The binder covers a surface of the target, a DUF4160 domain-containing protein from Cytophagaceae, where the N-terminus and two helical stretches come together. Hydrophobic side chains make up much of this patch, and the surrounding loops supply several lysines.

Target sequence: MPKLLIYRAVWIFTIFGTDIFENRKHVHIGRKGTEQLCKVWLEPDVEMAKSGELSLSEQREVLQITVLYREELIQQWEQFLSGQKVEIIKIN

The starting design is a 64-residue minibinder that meets this surface with two helices: SIAEEIERLFEELRQLVVKMIRLKKAGSPEAKKEFAKLYVRLARLDEKIMVAWRAFDAEEEAQQ

Computed backbone of the complex, before any changes:
């Protein structure tokens, strides 16, 4: 599963290889060491699918970041689907 | 290194994904059977990559 985006060295956005064969684009997000990542839909709108280990305040933060970078994450998802190497987006 | 292992695993992942996309487009009974077999392999590869990332993150934190 490639890392897609790292927000302020805190939040890591990723996808699983098996994810690209689902009908609906999404990402998994957590801090370093998180065992249960949350799952956030990218389409048709940004929406929490599974909260994982995140608190409510963490979920709101993650959703806000996801909305901000939605188009970039969708582009990375499509690059991965095409078999291309996907570069990590680092936000400081 | 862990970083080199992750890169090798990503290359394997990309090759597997390309093959699986082709099988899904073909859609024959034979392609569907092979796709299902490769899906299991892909899920195992996802797990390997996750373990490798955890090891990489732990090593990085130990150095800080």
């Amino acid at each position: 599963m490639p890392k897609l985006l790292i927000y302020r060295a805190v939040w890591i956005f990723t996808i699983f290889g098996t994810d690209i064969f689902e009908n609906r684009k999404h990402v998994h997000i957590g801090r370093k060491g998180t065992e249960q990542l949350c799952k956030v839909w990218l389409e048709p709108d940004v929406e929490m699918a599974k909260s994982g280990e995140l608190s409510l305040s963490e979920q709101r933060e993650v959703l806000q970041i996801t909305v901000l970078y939605r188009e970039e994450l969708i582009q990375q998802w499509e690059q991965f689907l095409s078999g291309q190497k996907v570069e990590i987006i680092k936000i400081n | 290194s862990i970083a080199e292992e992750i890169e090798r695993l990503f290359e394997e992942l990309r090759q597997l994904v390309v093959k699986m996309i082709r099988l899904k487009k073909a859609g024959s009974p034979e392609a569907k059977k092979e796709f299902a077999k490769l899906y299991v392999r892909l899920a195992r590869l996802d797990e390997k990559i996750m373990v490798a990332w955890r090891a990489f993150d732990a090593e990085e934190e130990a150095q800080q």

Structures and outcomes alike are computed rather than measured, with each change in binding reflecting how a structure prediction model rates that variant's interface.

## Round 1: p.Phe10Leu

In the binder's first helix, Phe10 rests against target Pro2, and p.Phe10Leu trades its ring for a smaller, branched side chain. The computed verdict is strongly beneficial, and the mutation is carried forward. Leu10 still meets Pro2, while binder Arg14 and Val17 now reach target Phe80 and binder Asp46 hydrogen-bonds to the backbone of target Met1. Removing bulk probably lets both helices settle more snugly.

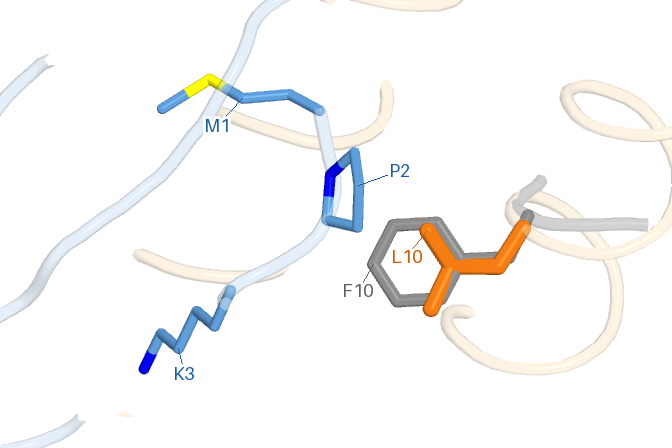
Close-up of p.Phe10Leu, with the old side chain gray, the new one orange, and target Met1, Pro2 and Lys3 blue. Each close-up shows one of several predicted models, with close polar atoms joined by dashes; the text counts only contacts that most of the models share.

## Round 2: p.Leu10Tyr

The mutation p.Leu10Tyr puts a hydroxyl-bearing ring where leucine touches target Pro2. Against the best design so far, it is predicted to lose heavily on binding, so Leu10 stays. Tyr10 keeps Pro2 and hydrogen-bonds to the backbone of target Lys3, but binder Arg14 leaves target Phe80 and binder Trp53 loses its hydrogen bond to the backbone of target Met1. The ring seems to disturb more than its polar contact repays.

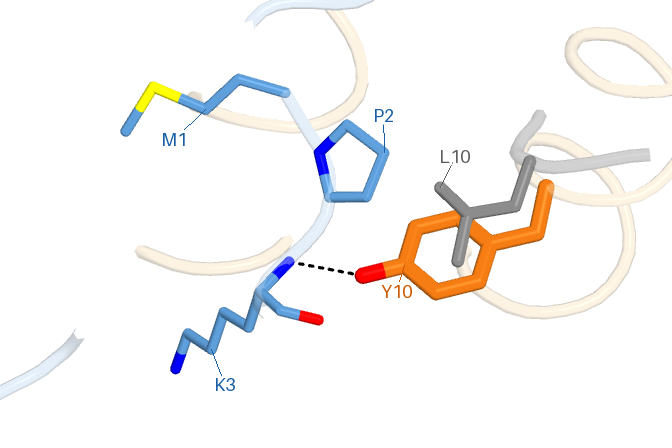
The p.Leu10Tyr site with target Met1, Pro2 and Lys3.

## Round 3: p.Arg14Met

Binder Arg14, a turn further along, lies against target Phe80, Gly83, Gln84 and Lys85. Were the binder to take on p.Arg14Met, the expected result would be weaker binding, so arginine remains. Met14 holds the other partners but misses Lys85, and binder Val17 comes off Phe80. The shorter side chain may cover this loop less fully.

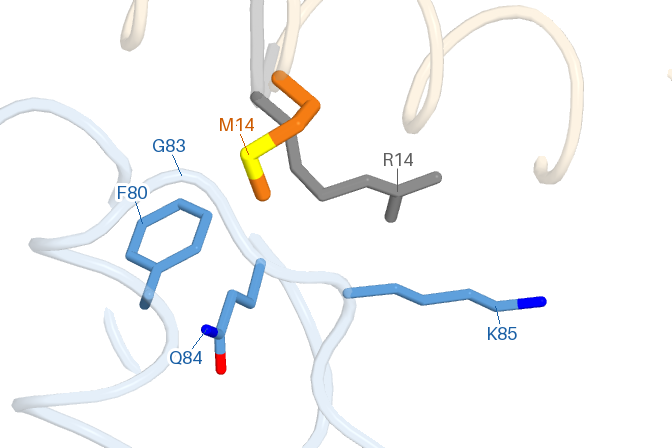
The p.Arg14Met site with target Phe80, Gly83, Gln84 and Lys85.

## Round 4: p.Glu7Lys and p.Asp57Ser

Here p.Glu7Lys reverses a first-helix charge that pairs with target Lys85, while p.Asp57Ser removes a second-helix carboxylate that pairs with target Lys3 and lies against target Lys32. Modelled binding deteriorates sharply, and neither is kept. Lys7 finds no lasting partner, and Ser57 retains only Lys32. Poorer charge complementarity is the likely cause, though this round cannot divide the blame between the mutations.

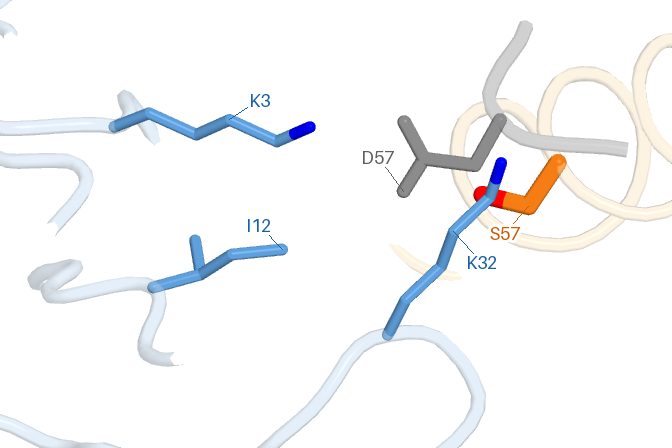
The p.Asp57Ser site with target Lys3, Ile12 and Lys32.

## Round 5: p.Lys48Arg

Lys48, in the binder's second helix, has no persistent contact with the target, and p.Lys48Arg preserves its charge. The prediction classes this mutant as affinity-neutral, and it is not adopted. Arg48 is equally unengaged, which presumably explains the indifference.

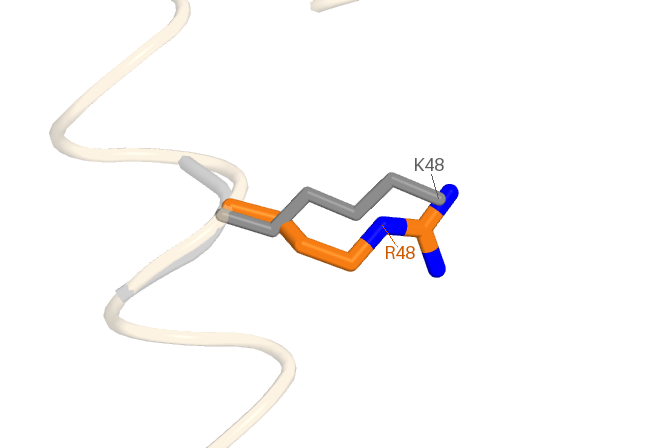
The p.Lys48Arg site, with no target residue near enough to draw.

## Round 6: p.Ala43Glu

Binder Ala43, also in the second helix, only grazes target Thr18, and p.Ala43Glu adds length and negative charge. The computed verdict is inconsequential, so alanine stays. Glutamate makes the same glancing approach, suggesting there is room here but little for it to grip.

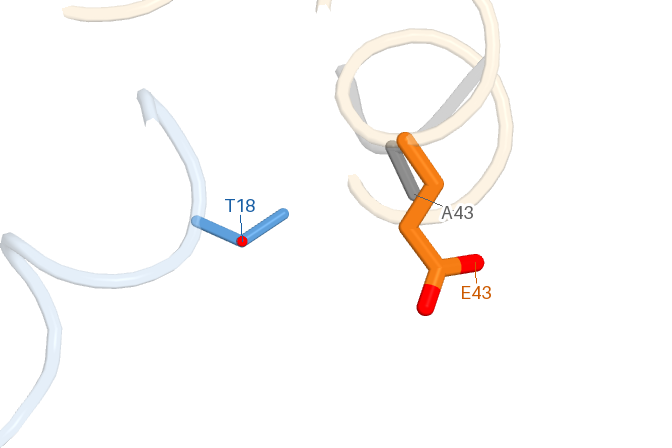
The p.Ala43Glu site beside target Thr18.

## Round 7: p.Glu7Arg

With p.Glu7Arg, a positive side chain replaces the binder glutamate that forms a salt bridge with target Lys85. Against the best design so far, it is predicted to lose on binding and is set aside. Arg7 settles on nothing, and binder Arg14 slips off target Phe80. Giving up negative charge near a lysine plausibly accounts for the cost.

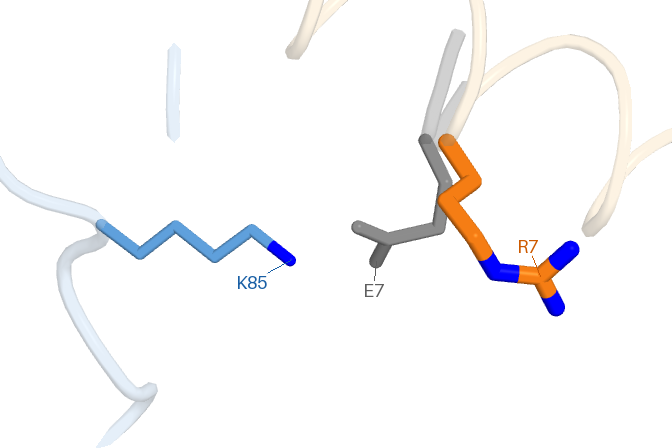
The p.Glu7Arg site with target Lys85.

## Round 8: p.Ile49Phe

Ile49, in the binder's second helix, sits against target Met1. Were the binder to take on p.Ile49Phe, the modelled result would be a large loss of binding, so isoleucine remains. Phe49 still touches Met1, but over on the first helix, binder Glu7 and Arg14 part from target Lys85 and Phe80, respectively. The rigid ring may act as a wedge that shifts the whole binder.

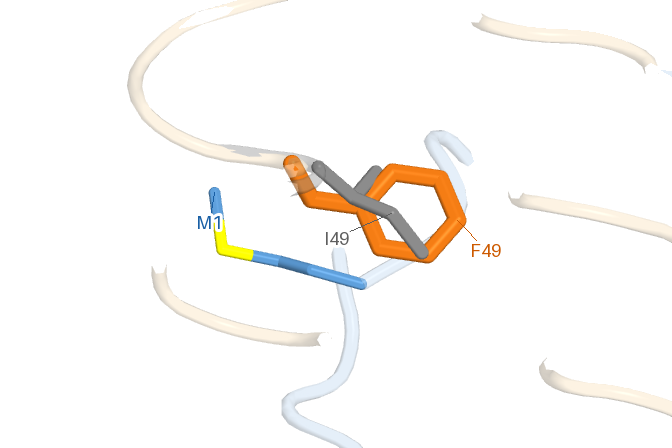
The p.Ile49Phe site against target Met1.

## Round 9: p.Leu10Trp

The mutation p.Leu10Trp sets the largest aromatic side chain where leucine meets target Pro2. Predicted binding falls far below that of the best design so far, and the mutation is dropped. Trp10 touches target Pro2, Phe80 and Val86. Binder Arg14 gains a hydrogen bond to the backbone of target Gly83 but leaves target Phe80 and Lys85, and binder Trp53 loses its bond to target Met1. The indole apparently gains its contacts at the expense of the surrounding fit.

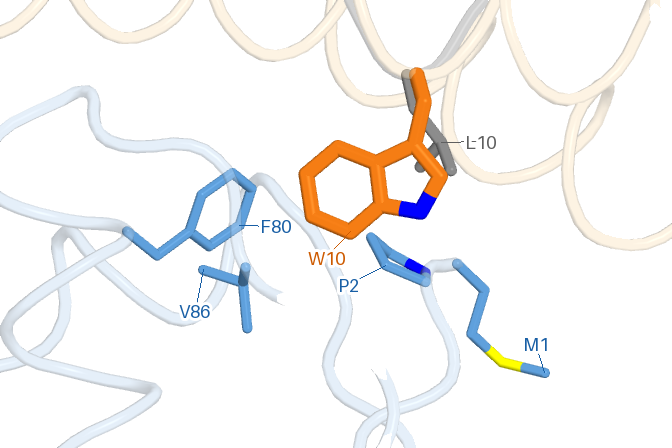
The p.Leu10Trp site with target Met1, Pro2, Phe80 and Val86.

## Round 10: p.Leu10Trp and p.Phe35Tyr

Now p.Leu10Trp, beside target Pro2, comes with p.Phe35Tyr, which adds a hydroxyl to a second-helix ring resting on target Phe21. The prediction classes the pair as strongly affinity-reducing, and both are discarded. Trp10 has the same partners as in the previous round and Tyr35 stays on Phe21, while binder Trp53 loses its bond to target Met1 and binder Glu60 its salt bridge to target Lys32. Tryptophan alone was already costly, so the tyrosine's own effect remains unknown.

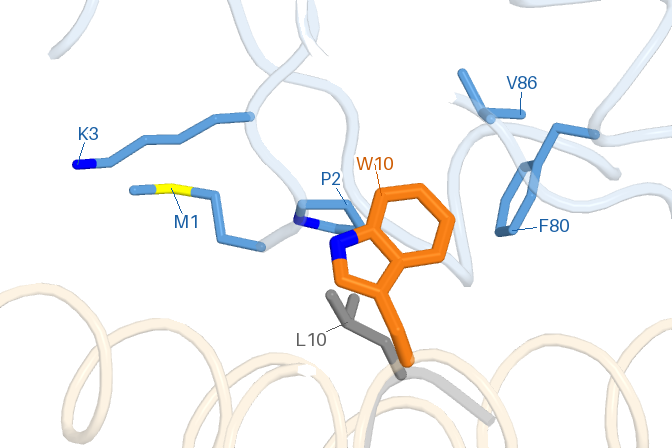
The p.Leu10Trp site with target Met1, Pro2, Lys3, Phe80 and Val86.

## Round 11: p.Glu7Ala

In p.Glu7Ala, the binder's acidic partner for target Lys85 is trimmed to a methyl group. The computed verdict is detrimental, and glutamate stays. Ala7 makes no sustained contact, and binder Arg14 again leaves target Phe80. Since alanine adds no positive charge, simply losing the acid seems enough to hurt.

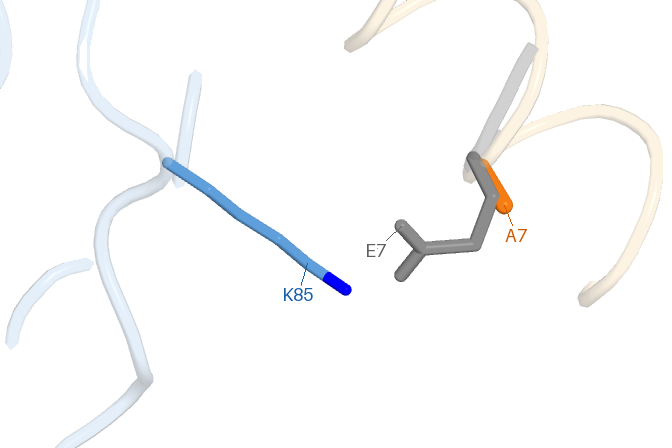
The p.Glu7Ala site with target Lys85.

## Round 12: p.Trp53Asp

Binder Trp53 hydrogen-bonds to the backbone of target Met1 and leans on target Lys3, and p.Trp53Asp substitutes a short acid. Against the best design so far, it is expected to lose on binding and is not kept. Asp53 still touches Lys3, but both it and binder Asp46 now lack the bond to Met1. A carboxylate offers neither the indole's hydrogen-bond donor nor its broad face, which probably loosens the hold on the target's N-terminus.

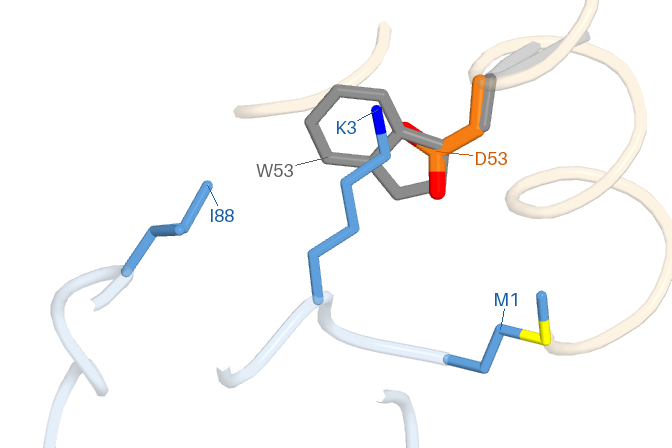
The p.Trp53Asp site with target Met1, Lys3 and Ile88.

## Round 13: p.Asp57Glu

Binder Asp57 forms a salt bridge with target Lys3 and touches target Lys32. Were the binder to take on p.Asp57Glu, the predicted result would be weaker binding, so aspartate remains. Glu57 preserves these contacts and binder Leu13 picks up target Pro2, but binder Trp53 loses its bond to target Met1. Charge alone seems insufficient, perhaps because the extra methylene displaces the N-terminal segment.

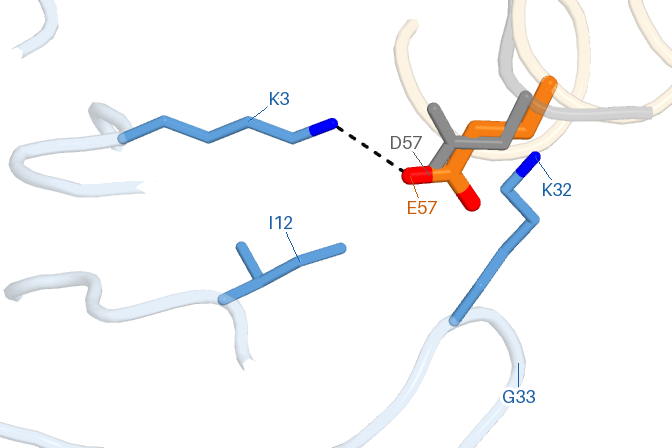
The p.Asp57Glu site with target Lys3, Ile12, Lys32 and Gly33.

## Round 14: p.Arg14Tyr

The mutation p.Arg14Tyr places a ring where arginine spans target Phe80, Gly83, Gln84 and Lys85. Modelled binding holds about steady, and arginine is retained. Tyr14 covers Phe80, Gln84 and Lys85 and hydrogen-bonds to the backbone of target Val86. Binder Val18 reaches Gly83 and binder Arg54 bonds to the backbone of target Glu35, but binder Glu7 loses its salt bridge. The gains and losses may roughly cancel.

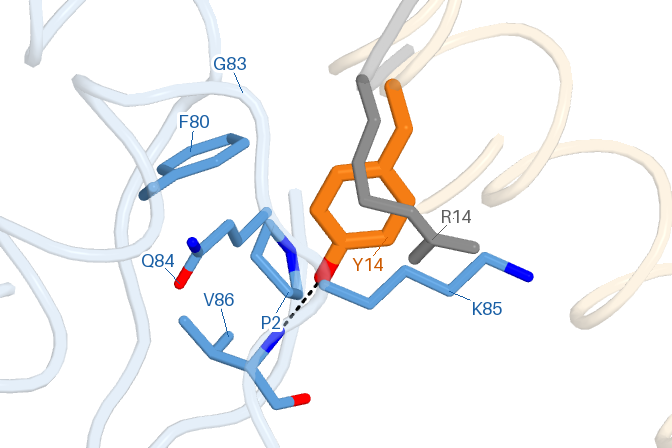
The p.Arg14Tyr site with target Pro2, Phe80, Gly83, Gln84, Lys85 and Val86.

## Round 15: p.Ile21Val

Late in the binder's first helix, Ile21 contacts target Phe21 and Leu81, and p.Ile21Val shortens it by a carbon. The prediction classes this mutant as affinity-enhancing, and it becomes the best design so far. Binder Val21 keeps target Phe21, while binder Val17 takes over the contact with Leu81. The trim may let the preceding helical turn sit closer to the target.

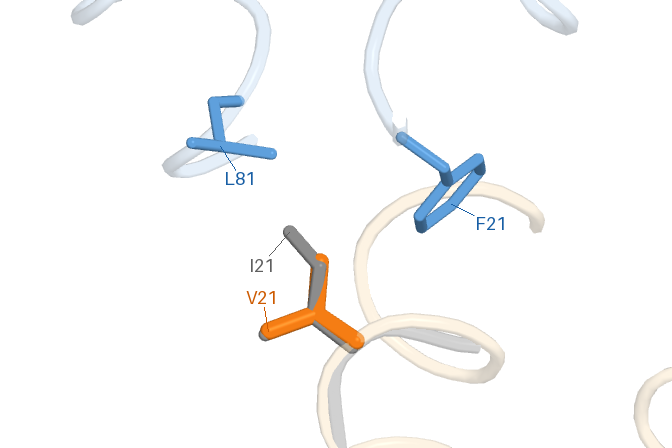
The p.Ile21Val site with target Phe21 and Leu81.

## Round 16: p.Glu7Asp

With p.Glu7Asp, the binder's salt-bridge partner for target Lys85 becomes shorter but stays acidic. The computed verdict is inconsequential, so Glu7 remains. Asp7 forms no stable bridge, and binder Trp53 loses touch with target Ile88. Set beside the arginine and alanine results, this suggests that negative charge in the vicinity matters more than a direct ion pair.

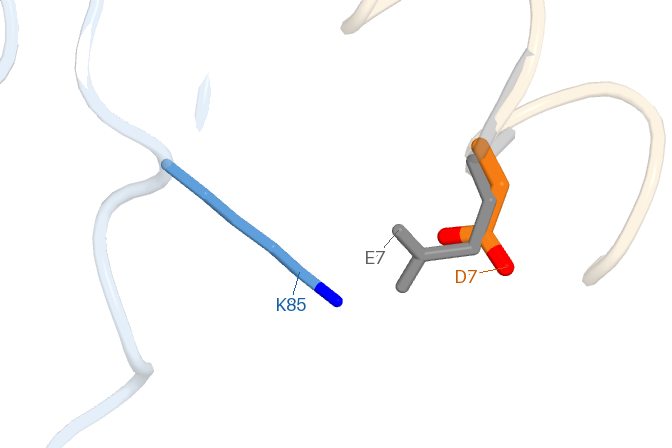
The p.Glu7Asp site with target Lys85.

## Round 17: p.Ile49Tyr

The mutation p.Ile49Tyr introduces a phenol where the binder's isoleucine meets target Met1. Against the best design so far, it is predicted to lose by a wide margin and is discarded. Tyr49 touches both Met1 and target Pro2, yet binder Trp53 loses its bond to Met1 and binder Arg14 leaves target Gln84. As with phenylalanine, a ring appears too bulky here.

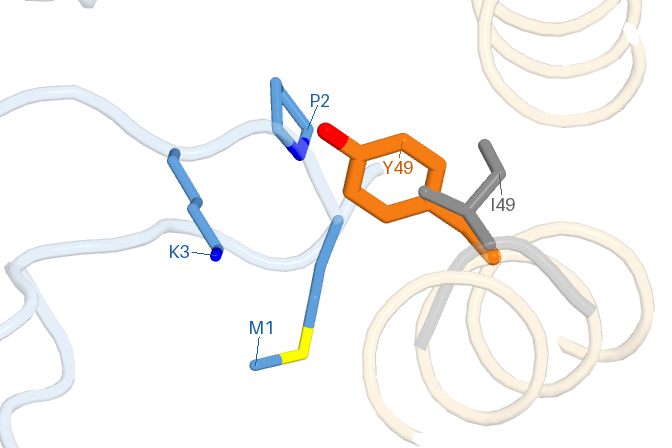
The p.Ile49Tyr site with target Met1, Pro2 and Lys3.

## Round 18: p.Val17Ile and p.Val21Lys

Here p.Val17Ile enlarges a binder residue nestled against target Ile20, Phe80 and Leu81, while p.Val21Lys gives length and charge to the one touching target Phe21. Predicted binding improves over the best design so far, and both are kept. Ile17 retains its partners, and binder Lys21 switches to Leu81. Binder Tyr39 gains a hydrogen bond to the backbone of target Thr18 and binder Arg54 a salt bridge with target Glu35, although binder Leu42 leaves target Phe21. Isoleucine may fill the hydrophobic patch better while lysine's aliphatic stem covers its edge, but neither can be credited alone.

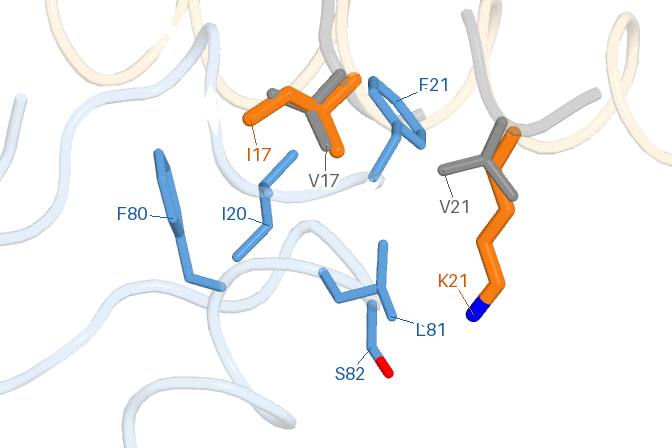
The p.Val17Ile and p.Val21Lys sites with target Ile20, Phe21, Phe80, Leu81 and Ser82.

## The resulting design

The best design overall carries p.Phe10Leu, p.Val17Ile and p.Ile21Lys, the last reached by way of valine. It is predicted to bind far better than the start, and its interface is modelled with confidence.

Final sequence: SIAEEIERLLEELRQLIVKMKRLKKAGSPEAKKEFAKLYVRLARLDEKIMVAWRAFDAEEEAQQ

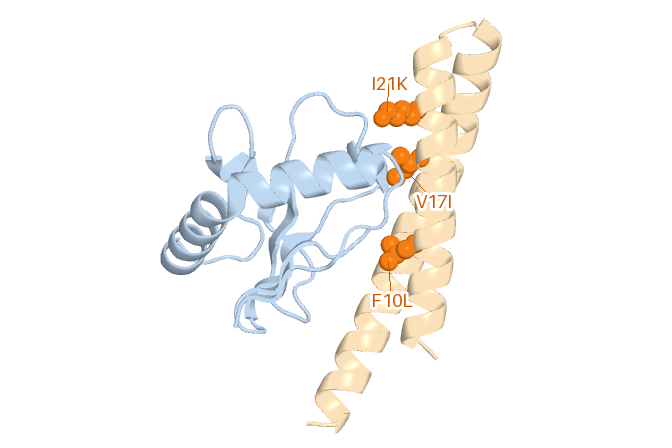
The whole final complex, with the target pale blue, the binder pale orange, and side chains that differ from the start as orange spheres.

## What this target wants

Around the target's Met1 and Pro2, the predictions favor medium-sized aliphatic side chains, namely binder Leu10 and Ile49. They also prefer tryptophan to a short acid at binder position 53, where the indole bonds to the Met1 backbone. Binder Asp46 ties together the backbones of target Met1, Gly17 and Thr18, although it was never varied.

Over target Ile20, Phe21, Phe80 and Leu81, the favored design lays hydrophobic residues at binder positions 13, 17, 20 and 35, with Ile17 and Lys21 supported as a pair. Binder position 14 appears to need enough reach to cover target Lys85, which arginine and tyrosine both provide. Facing the target's lysines, the predictions favor acids: glutamate or aspartate at binder position 7, and aspartate over glutamate at 57, with the untested binder Glu60 pairing with target Lys32.

They argue against removing that negative charge and, most consistently, against aromatic bulk at binder positions 10 and 49, where a larger side chain can touch more of the target and still weaken predicted binding.